The target is a MADF domain-containing protein from ants (Formicidae).

Target sequence: MFYKEDEDGNLLDDISESKELDKEIISIVRANRFLYNKNEKLYSNTQMKRLAWTTIGENLSKKKTGVEVEHRFAQLRQRFVKERKKVIQSQGRSGAGASHQIYTPQWDLYNDLMFLADTIKHRK

Starting nanobody, numbered sequentially rather than by an antibody scheme: QVQLQESGGGLVQAGGSLRLSCAVSGITFSDAIMYWYRQAPGKQRELVAIILVGDITNYADSAKGRFTISRDNTKNTVYLQMDNLKPEDTAVYYCNAGGVYGSYWGQGTQVTVSS

Computed backbone of the complex, before any changes:
Amino acid sequence: MFYKEDEDGNLLDDISESKELDKEIISIVRANRFLYNKNEKLYSNTQMKRLAWTTIGENLSKKKTGVEVEHRFAQLRQRFVKERKKVIQSQGRSGAGASHQIYTPQWDLYNDLMFLADTIKHRK
Amino acid sequence: QVQLQESGGGLVQAGGSLRLSCAVSGITFSDAIMYWYRQAPGKQRELVAIILVGDITNYADSAKGRFTISRDNTKNTVYLQMDNLKPEDTAVYYCNAGGVYGSYWGQGTQVTVSS
């Protein structure tokens, strides 16, 4: 799957509400593994995933369509993948010298998305 | 093996209520996404209600405000409480379990709403 980068995962009007809404989305997706884990049989079932995204959208504190929720999670995942790559690359370099520090993500939601770490392949 | 058994269907007058149950075995029920579908004669099967892991629910427009999906993980059972029933609700109702193991269907239970 190919994602175009959008660093503006948050709009200015929605920054504080968007962060809390993002946490709601992340929490529900984490519990429903077929939405993100390719090893789940339902992962390839487009209709059931559409129903789940719509269900999430109806249950958010600010209601969203299933398409909006799915798109937002894709943006969050894309940013997590980039941040995770920086961390992993800094760990490979740290074996070469004590003067290099491991990259520490500055993004508040990074740790909330760590459940995705095992689903992401990084080529070295 | 995975088994789903619906019960609680029957004949009811318009305006009445029924509670459907679906007992599930052969999977880790607390990890399952549960669905209720229905199929009226000559029509395609349609979604009625969904409950995700974490008890996040949604309903078809025809069911909103009248039907309630719930689950009891200690009994491995999903429920559909149907209130203010209308003749248009007459159908065979099916439960479906989705999750790690794929998608599984029950045999269905008949609901008939007379005017």

All structures and binding effects described here come from computation, and none has been measured.

Problem: The first trial makes two replacements in the binder's CDR2 loop, L52Q and T57Q. How does it compare with the starting design?

Solution: Predicted binding is greatly reduced, so the starting design remains the reference, the best design so far, on which each trial is built. There, L52 rests against the target's N32, A52 and T55, and T57 makes a backbone hydrogen bond to target N59. The variant cannot be placed reliably on the target. A polar amide may be a poor substitute for tightly packed leucine, although either replacement could be responsible.

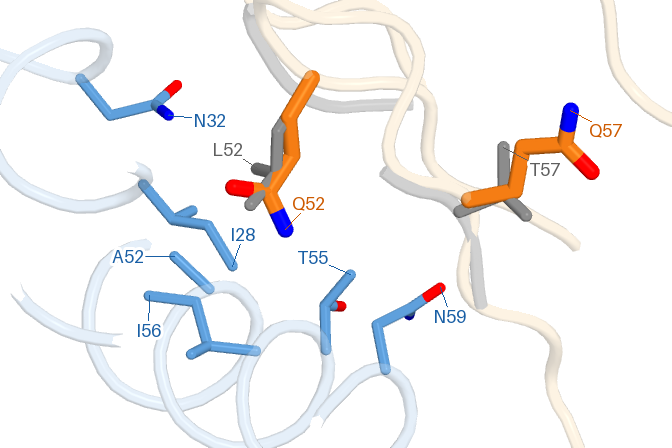
L52Q and T57Q overlaid on the reference pose, with old side chains gray, new ones orange and target residues, including N32, A52, T55 and N59, blue. Here and below, any dashes link polar atoms that lie close in one sampled model; the text goes by what most predictions agree on, which may be fewer bonds.

Problem: What happens with N58R in CDR2 and G102D in CDR3?

Solution: The variant scores below the reference. Arginine keeps the contacts of N58 with the target's T55 and E58, adds T54 and forms a salt bridge with E58. Position 102 only grazes target K41 either way, while binder I50 loses its packing against T55. That loss, or the cost of replacing a flexible glycine, may outweigh the new charge pair.

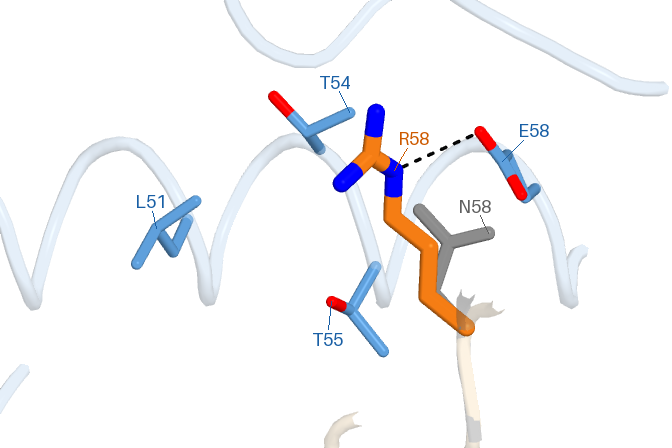
N58R beside target residues L51, T54, T55 and E58.

Problem: How do the same positions respond to N58Y and G102N?

Solution: Predicted binding falls sharply. The reference has N58 against the target's T55 and E58, and G102 just reaching K41, but the variant has no dependable bound structure to compare. A rigid aromatic ring may fit poorly against that helix, or asparagine may alter the shape of CDR3.

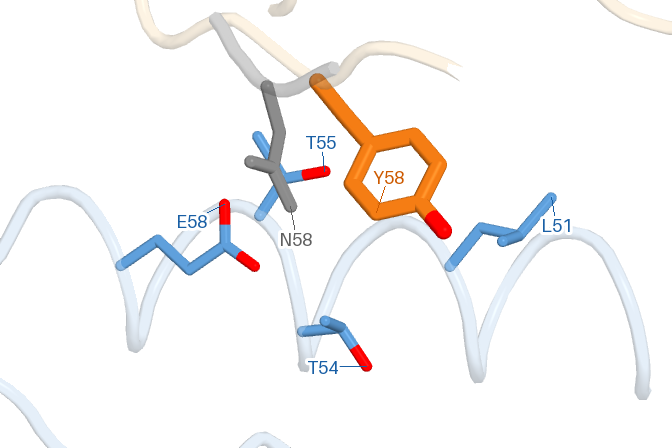
N58Y with the target's L51, T54, T55 and E58.

Problem: What is the effect of two isoleucines in CDR2, L52I and T57I?

Solution: This trial scores far below the reference. Its placement is uncertain, so neither the packing of position 52 against target N32, A52 and T55 nor the hydrogen bond from position 57 to N59 can be confirmed. Isoleucine is hydrophobic like leucine but branches closer to the backbone. Shape may therefore matter at 52, although T57I could also contribute.

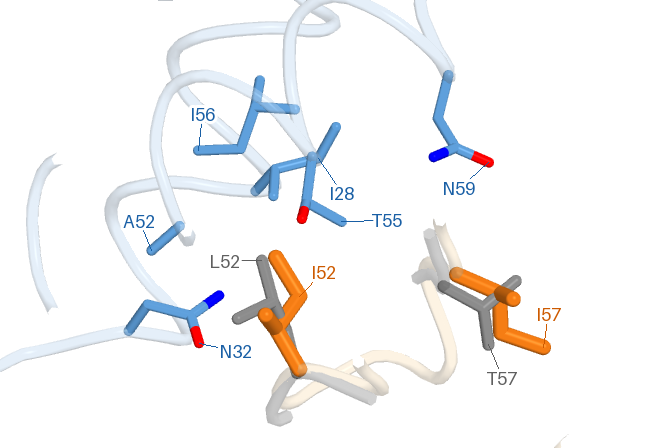
L52I and T57I near target residues N32, A52, T55 and N59.

Problem: What if one CDR2 side chain grows and another shrinks, with I50W and L52S?

Solution: Predicted binding is much reduced. In the reference, I50 covers the target's L51 and T55, and L52 covers neighboring A52 as well as T55. No convincing complex emerges for the variant. Tryptophan plausibly crowds the helix, while serine leaves the space under leucine unfilled.

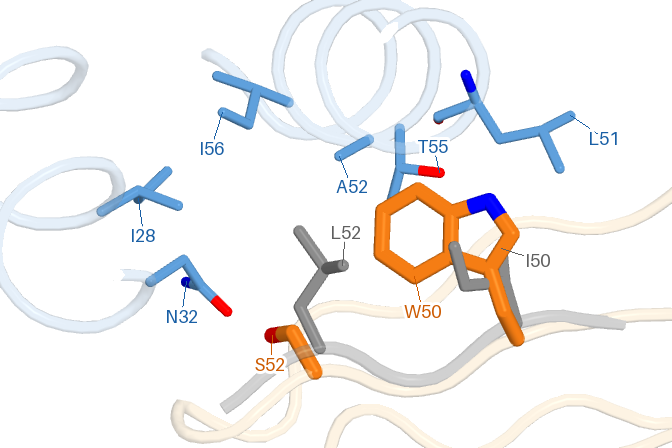
I50W and L52S superimposed on the reference pose, near target L51, A52 and T55.

Problem: How does the binder fare with I50Q and V53S, both in CDR2?

Solution: It scores far below the reference, and its position on the target is unresolved. I50 normally lies against target L51 and T55, while V53 meets A31 and makes a backbone hydrogen bond to N32. Serine could in principle keep a backbone bond, so the loss of two nonpolar side chains seems the likelier cause.

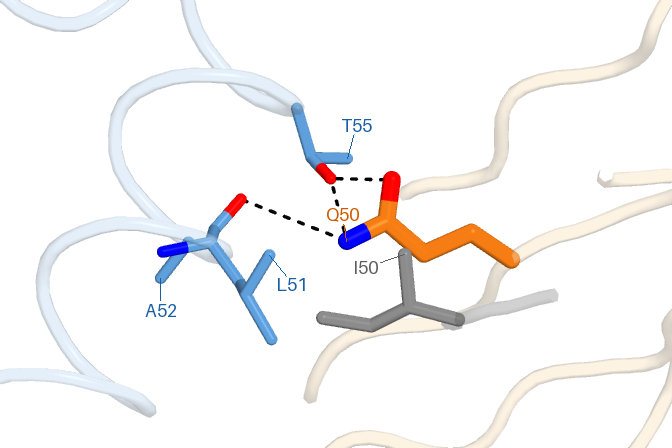
I50Q alongside the target's L51, A52 and T55.

Problem: What does the single CDR3 replacement Y101R do?

Solution: Predicted binding is improved, and Y101R enters the reference. Arginine, like tyrosine before it, only brushes the target's K41, but the neighboring binder residue V100 now packs against target E40. The benefit may be indirect, through a shift in the loop or a longer-range attraction to that glutamate.

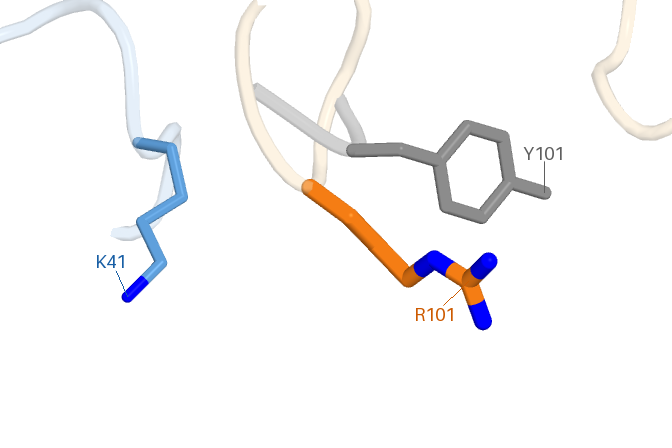
Y101R next to target K41.

Problem: What follows from I50E and L52V in CDR2?

Solution: Predicted binding drops steeply. The reference's I50 and L52 cover the target's L51, A52 and T55, whereas the variant finds no trustworthy arrangement. Burying a carboxylate on this largely nonpolar surface would be costly, and valine may be too short to stand in for leucine.

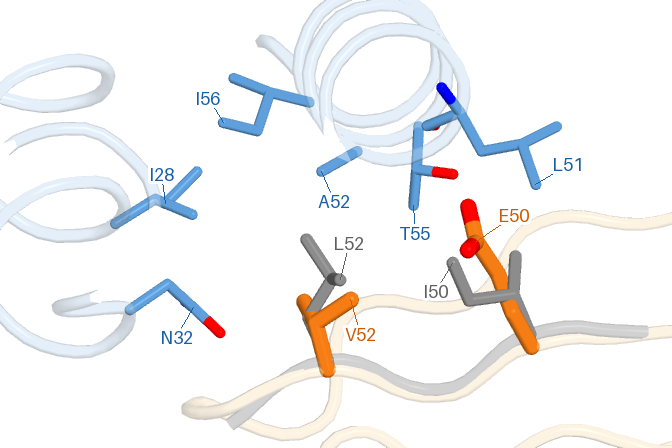
I50E and L52V laid over the reference pose, with target N32, L51, A52 and T55.

Problem: How does adding a side chain in CDR3, through G99L, affect the design?

Solution: It scores below the reference. Glycine and leucine both make only glancing contact with the target's L42, so the contacts do not explain the result. The loop may need a backbone conformation that glycine adopts more easily.

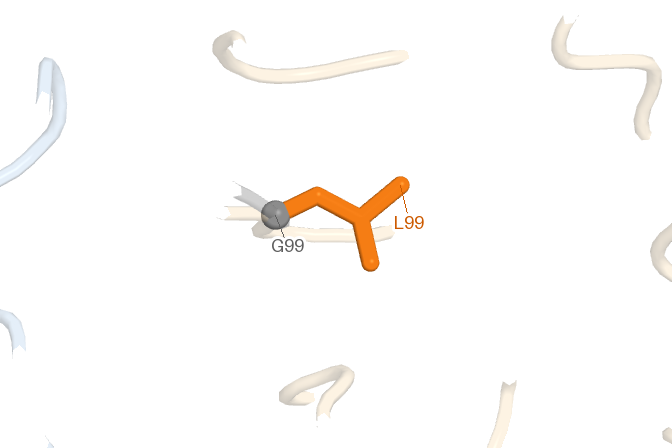
G99L, with no target residue close enough to be drawn.

Problem: What comes of reversing a CDR3 charge with R101D?

Solution: Predicted binding is reduced, and R101 stays. Either residue scarcely reaches the target's K41, and aspartate gains no salt bridge with that lysine. The direct contacts leave the decline unexplained, though an acid here might be disfavored by nearby target E40.

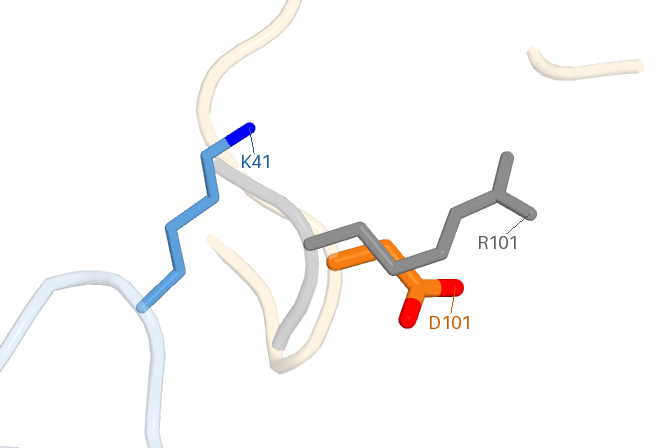
R101D and the target's K41.

Problem: How does CDR3 respond to a pair of opposite charges, V100R and S103E?

Solution: The variant scores above the reference, and both replacements are carried forward. V100 packs against target E40 and shares a backbone hydrogen bond with K41. R100 gives up that bond but forms a salt bridge with E40 and packs against both E40 and R33, despite the latter's like charge. E103 lies against target M48, which serine hardly reaches. Longer side chains appear to suit this patch, but the trial does not separate their contributions.

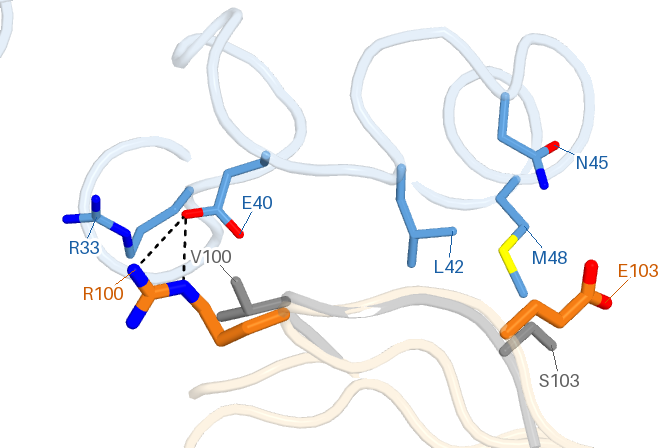
V100R and S103E among target residues R33, E40, L42, N45 and M48.

Problem: What results from I33Q in CDR1 together with I56P in CDR2?

Solution: Predicted binding improves, making this variant the reference. Q33 keeps the contact that isoleucine makes with target F34. Binder P56 still meets the target's I28 and N59 but no longer reaches T55. No added contact accounts for the gain. Proline may hold CDR2 in a suitable shape, or glutamine may suit a partly exposed site, and neither is tested alone.

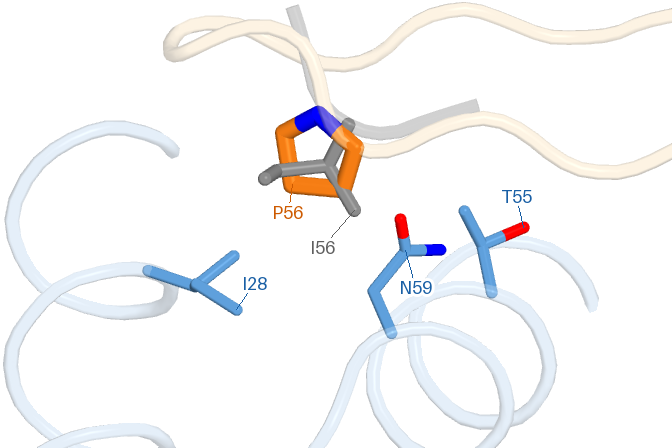
I56P beside the target's I28, T55 and N59.

Problem: Where do T57E in CDR2 and G102L in CDR3 leave the design?

Solution: It scores below the reference. E57 preserves the backbone hydrogen bond to target N59, but L102 loses the light contacts of glycine with K41 and L42. Packing also disappears between binder N58 and target E58, R100 and target E40, and E103 and target M48. These scattered losses suggest that both loops sit differently.

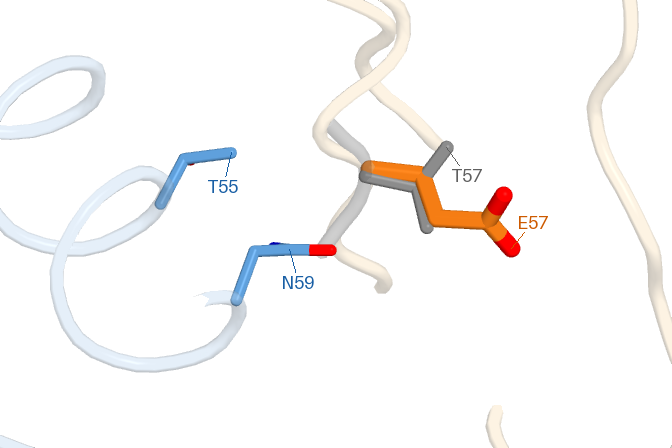
T57E near target T55 and N59.

Problem: What is the effect of Y35D in CDR1?

Solution: Predicted binding is reduced. The tyrosine spans the target's M48 and L51, whereas aspartate only skims M48, and binder Q33 also loses its contact with target F34. A short, charged side chain probably cannot cover these hydrophobic residues as a broad ring does.

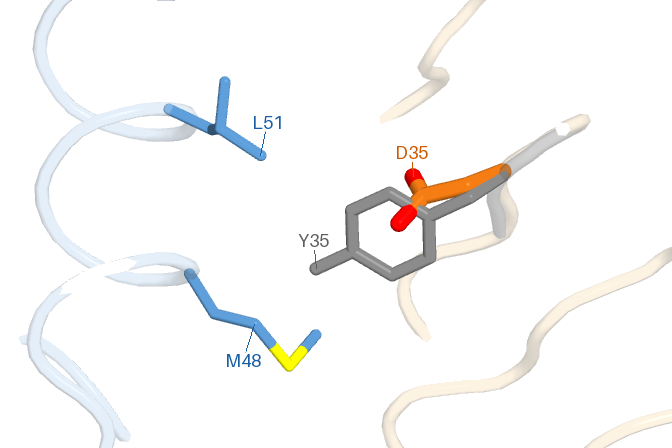
Y35D with target residues M48 and L51.

Problem: How do two phenylalanines, L52F in CDR2 and N96F in CDR3, compare with the reference?

Solution: They score far below it. F52 touches the target's N32, F34 and L51 in addition to leucine's partners, A52 and T55, while F96 loses asparagine's faint contact with M48. Binder N58 gains a hydrogen bond to target T55 but leaves E58, and E103 moves from target M48 to L42. More contacts at one position need not mean a better fit: the ring at 52 may displace its neighbors, or F96 may disturb the base of CDR3.

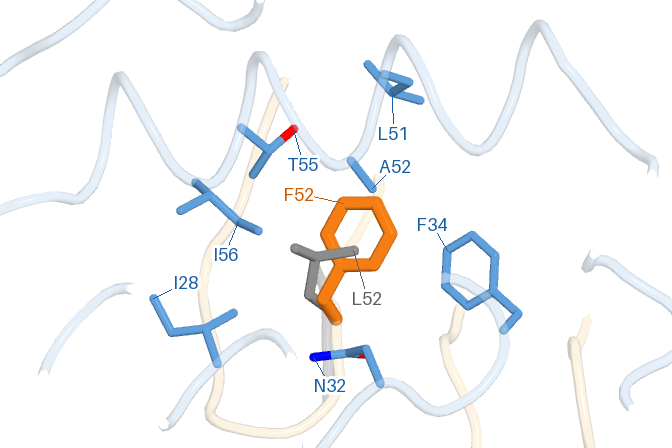
L52F amid target residues including N32, F34, L51, A52 and T55.

Problem: What if R101Y and E103S return two CDR3 positions to their starting residues?

Solution: Predicted binding is essentially unchanged, and the reference is kept. Position 101 still grazes target K41, while S103 trades the packing against M48 for a slight touch on L42. With R100, Q33 and P56 present, the R101 and E103 pair seems dispensable, even though Y101R helps in the starting design.

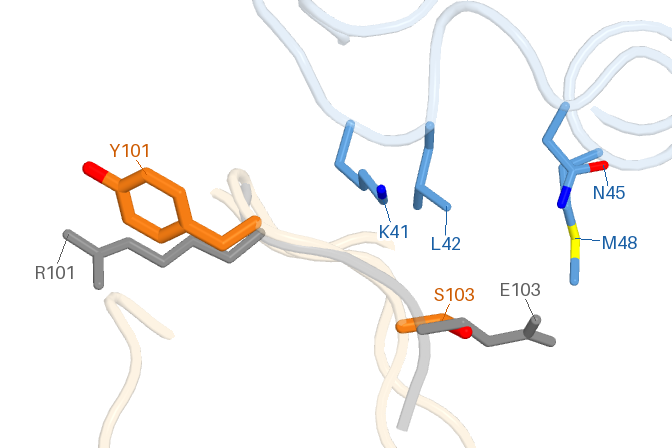
R101Y and E103S near the target's K41, L42, N45 and M48.

Problem: What do N58L in CDR2 and R100K in CDR3 do together?

Solution: The variant scores about level with the reference and is not adopted. L58 keeps the contacts with target T55 and E58 and adds T54. K100 packs against target E40 and makes a backbone hydrogen bond with K41, but lacks arginine's salt bridge and its close approach to positively charged R33. Gains and losses may cancel.

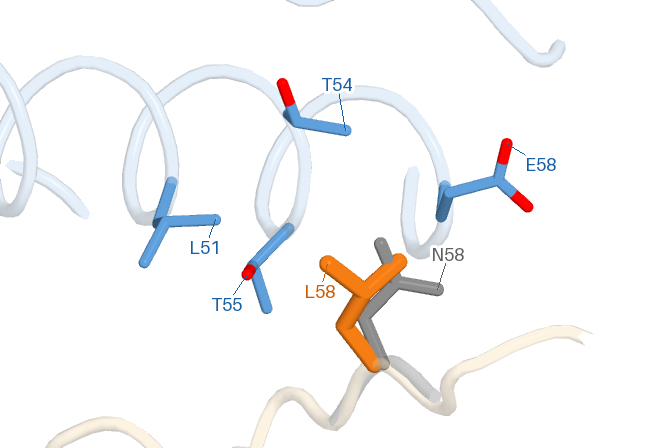
N58L alongside target L51, T54, T55 and E58.

Problem: How does L52H in CDR2 fare on its own?

Solution: Predicted binding is greatly reduced. Leucine sits against the target's A52 and T55, and with histidine the binder has no reliable placement. Because this replacement comes alone, it shows that position 52 itself is sensitive. A flat, polar ring probably matches neither the shape nor the chemistry of the site.

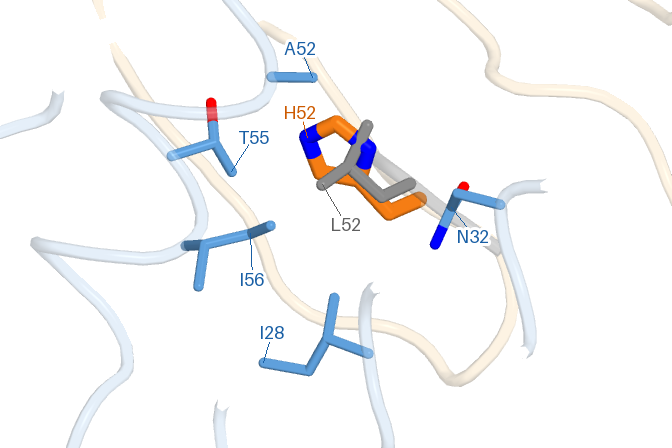
L52H overlaid on the reference pose, with target I28, N32, A52, T55 and I56.

Problem: What happens in CDR3 when R101Y is paired with E103D?

Solution: Predicted binding stays about the same, and the reference stands. Y101 brushes target K41 as arginine does. D103 keeps the contact with target M48 and adds L42, while binder R100 loses its packing against E40. This part of the interface appears to accept several arrangements.

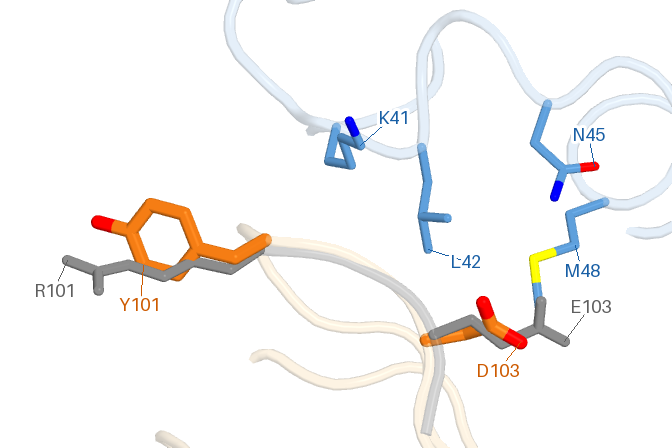
R101Y and E103D with target K41, L42, N45 and M48.

The best design overall carries I33Q, I56P, V100R, Y101R and S103E. It scores far above the starting nanobody, and its interface is predicted with confidence.

Final sequence: QVQLQESGGGLVQAGGSLRLSCAVSGITFSDAQMYWYRQAPGKQRELVAIILVGDPTNYADSAKGRFTISRDNTKNTVYLQMDNLKPEDTAVYYCNAGGRRGEYWGQGTQVTVSS

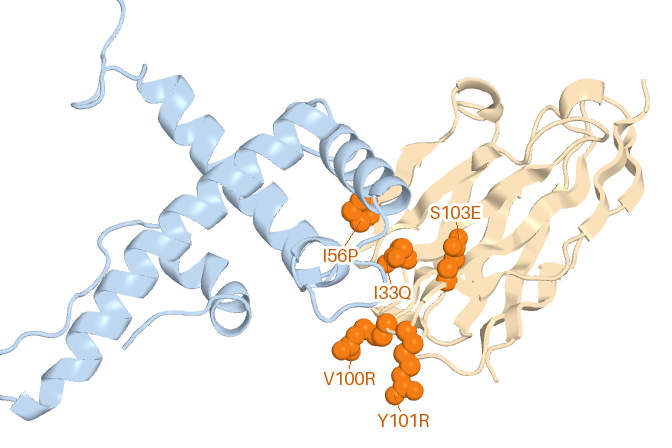
The whole final complex, with the target pale blue, the binder pale orange and side chains that differ from the start as orange spheres.

Against this target, the predictions favor a closely fitted, largely nonpolar CDR2. Binder I50 and L52, supported by framework L47, cover the target helix at L51, A52 and T55, while V53 and T57 make backbone hydrogen bonds to target N32 and N59. Leucine is the safest choice at 52, since every variant that changes it scores far lower, though only histidine is tested alone. In CDR1, the predictions prefer tyrosine to aspartate at 35, over target M48 and L51, and they favor Q33 as a pair with CDR2's P56.

In CDR3, they favor a long, positive side chain at 100 near target E40, and keeping glycine at 99 and probably 102. Positions 101 and 103 are more tolerant, apart from aspartate at 101, and binder position 58 accepts asparagine or, alongside K100, leucine. On the less direct evidence of paired replacements, the predictions argue against polar, charged or bulky residues at binder position 50, and against arginine or tyrosine at 58.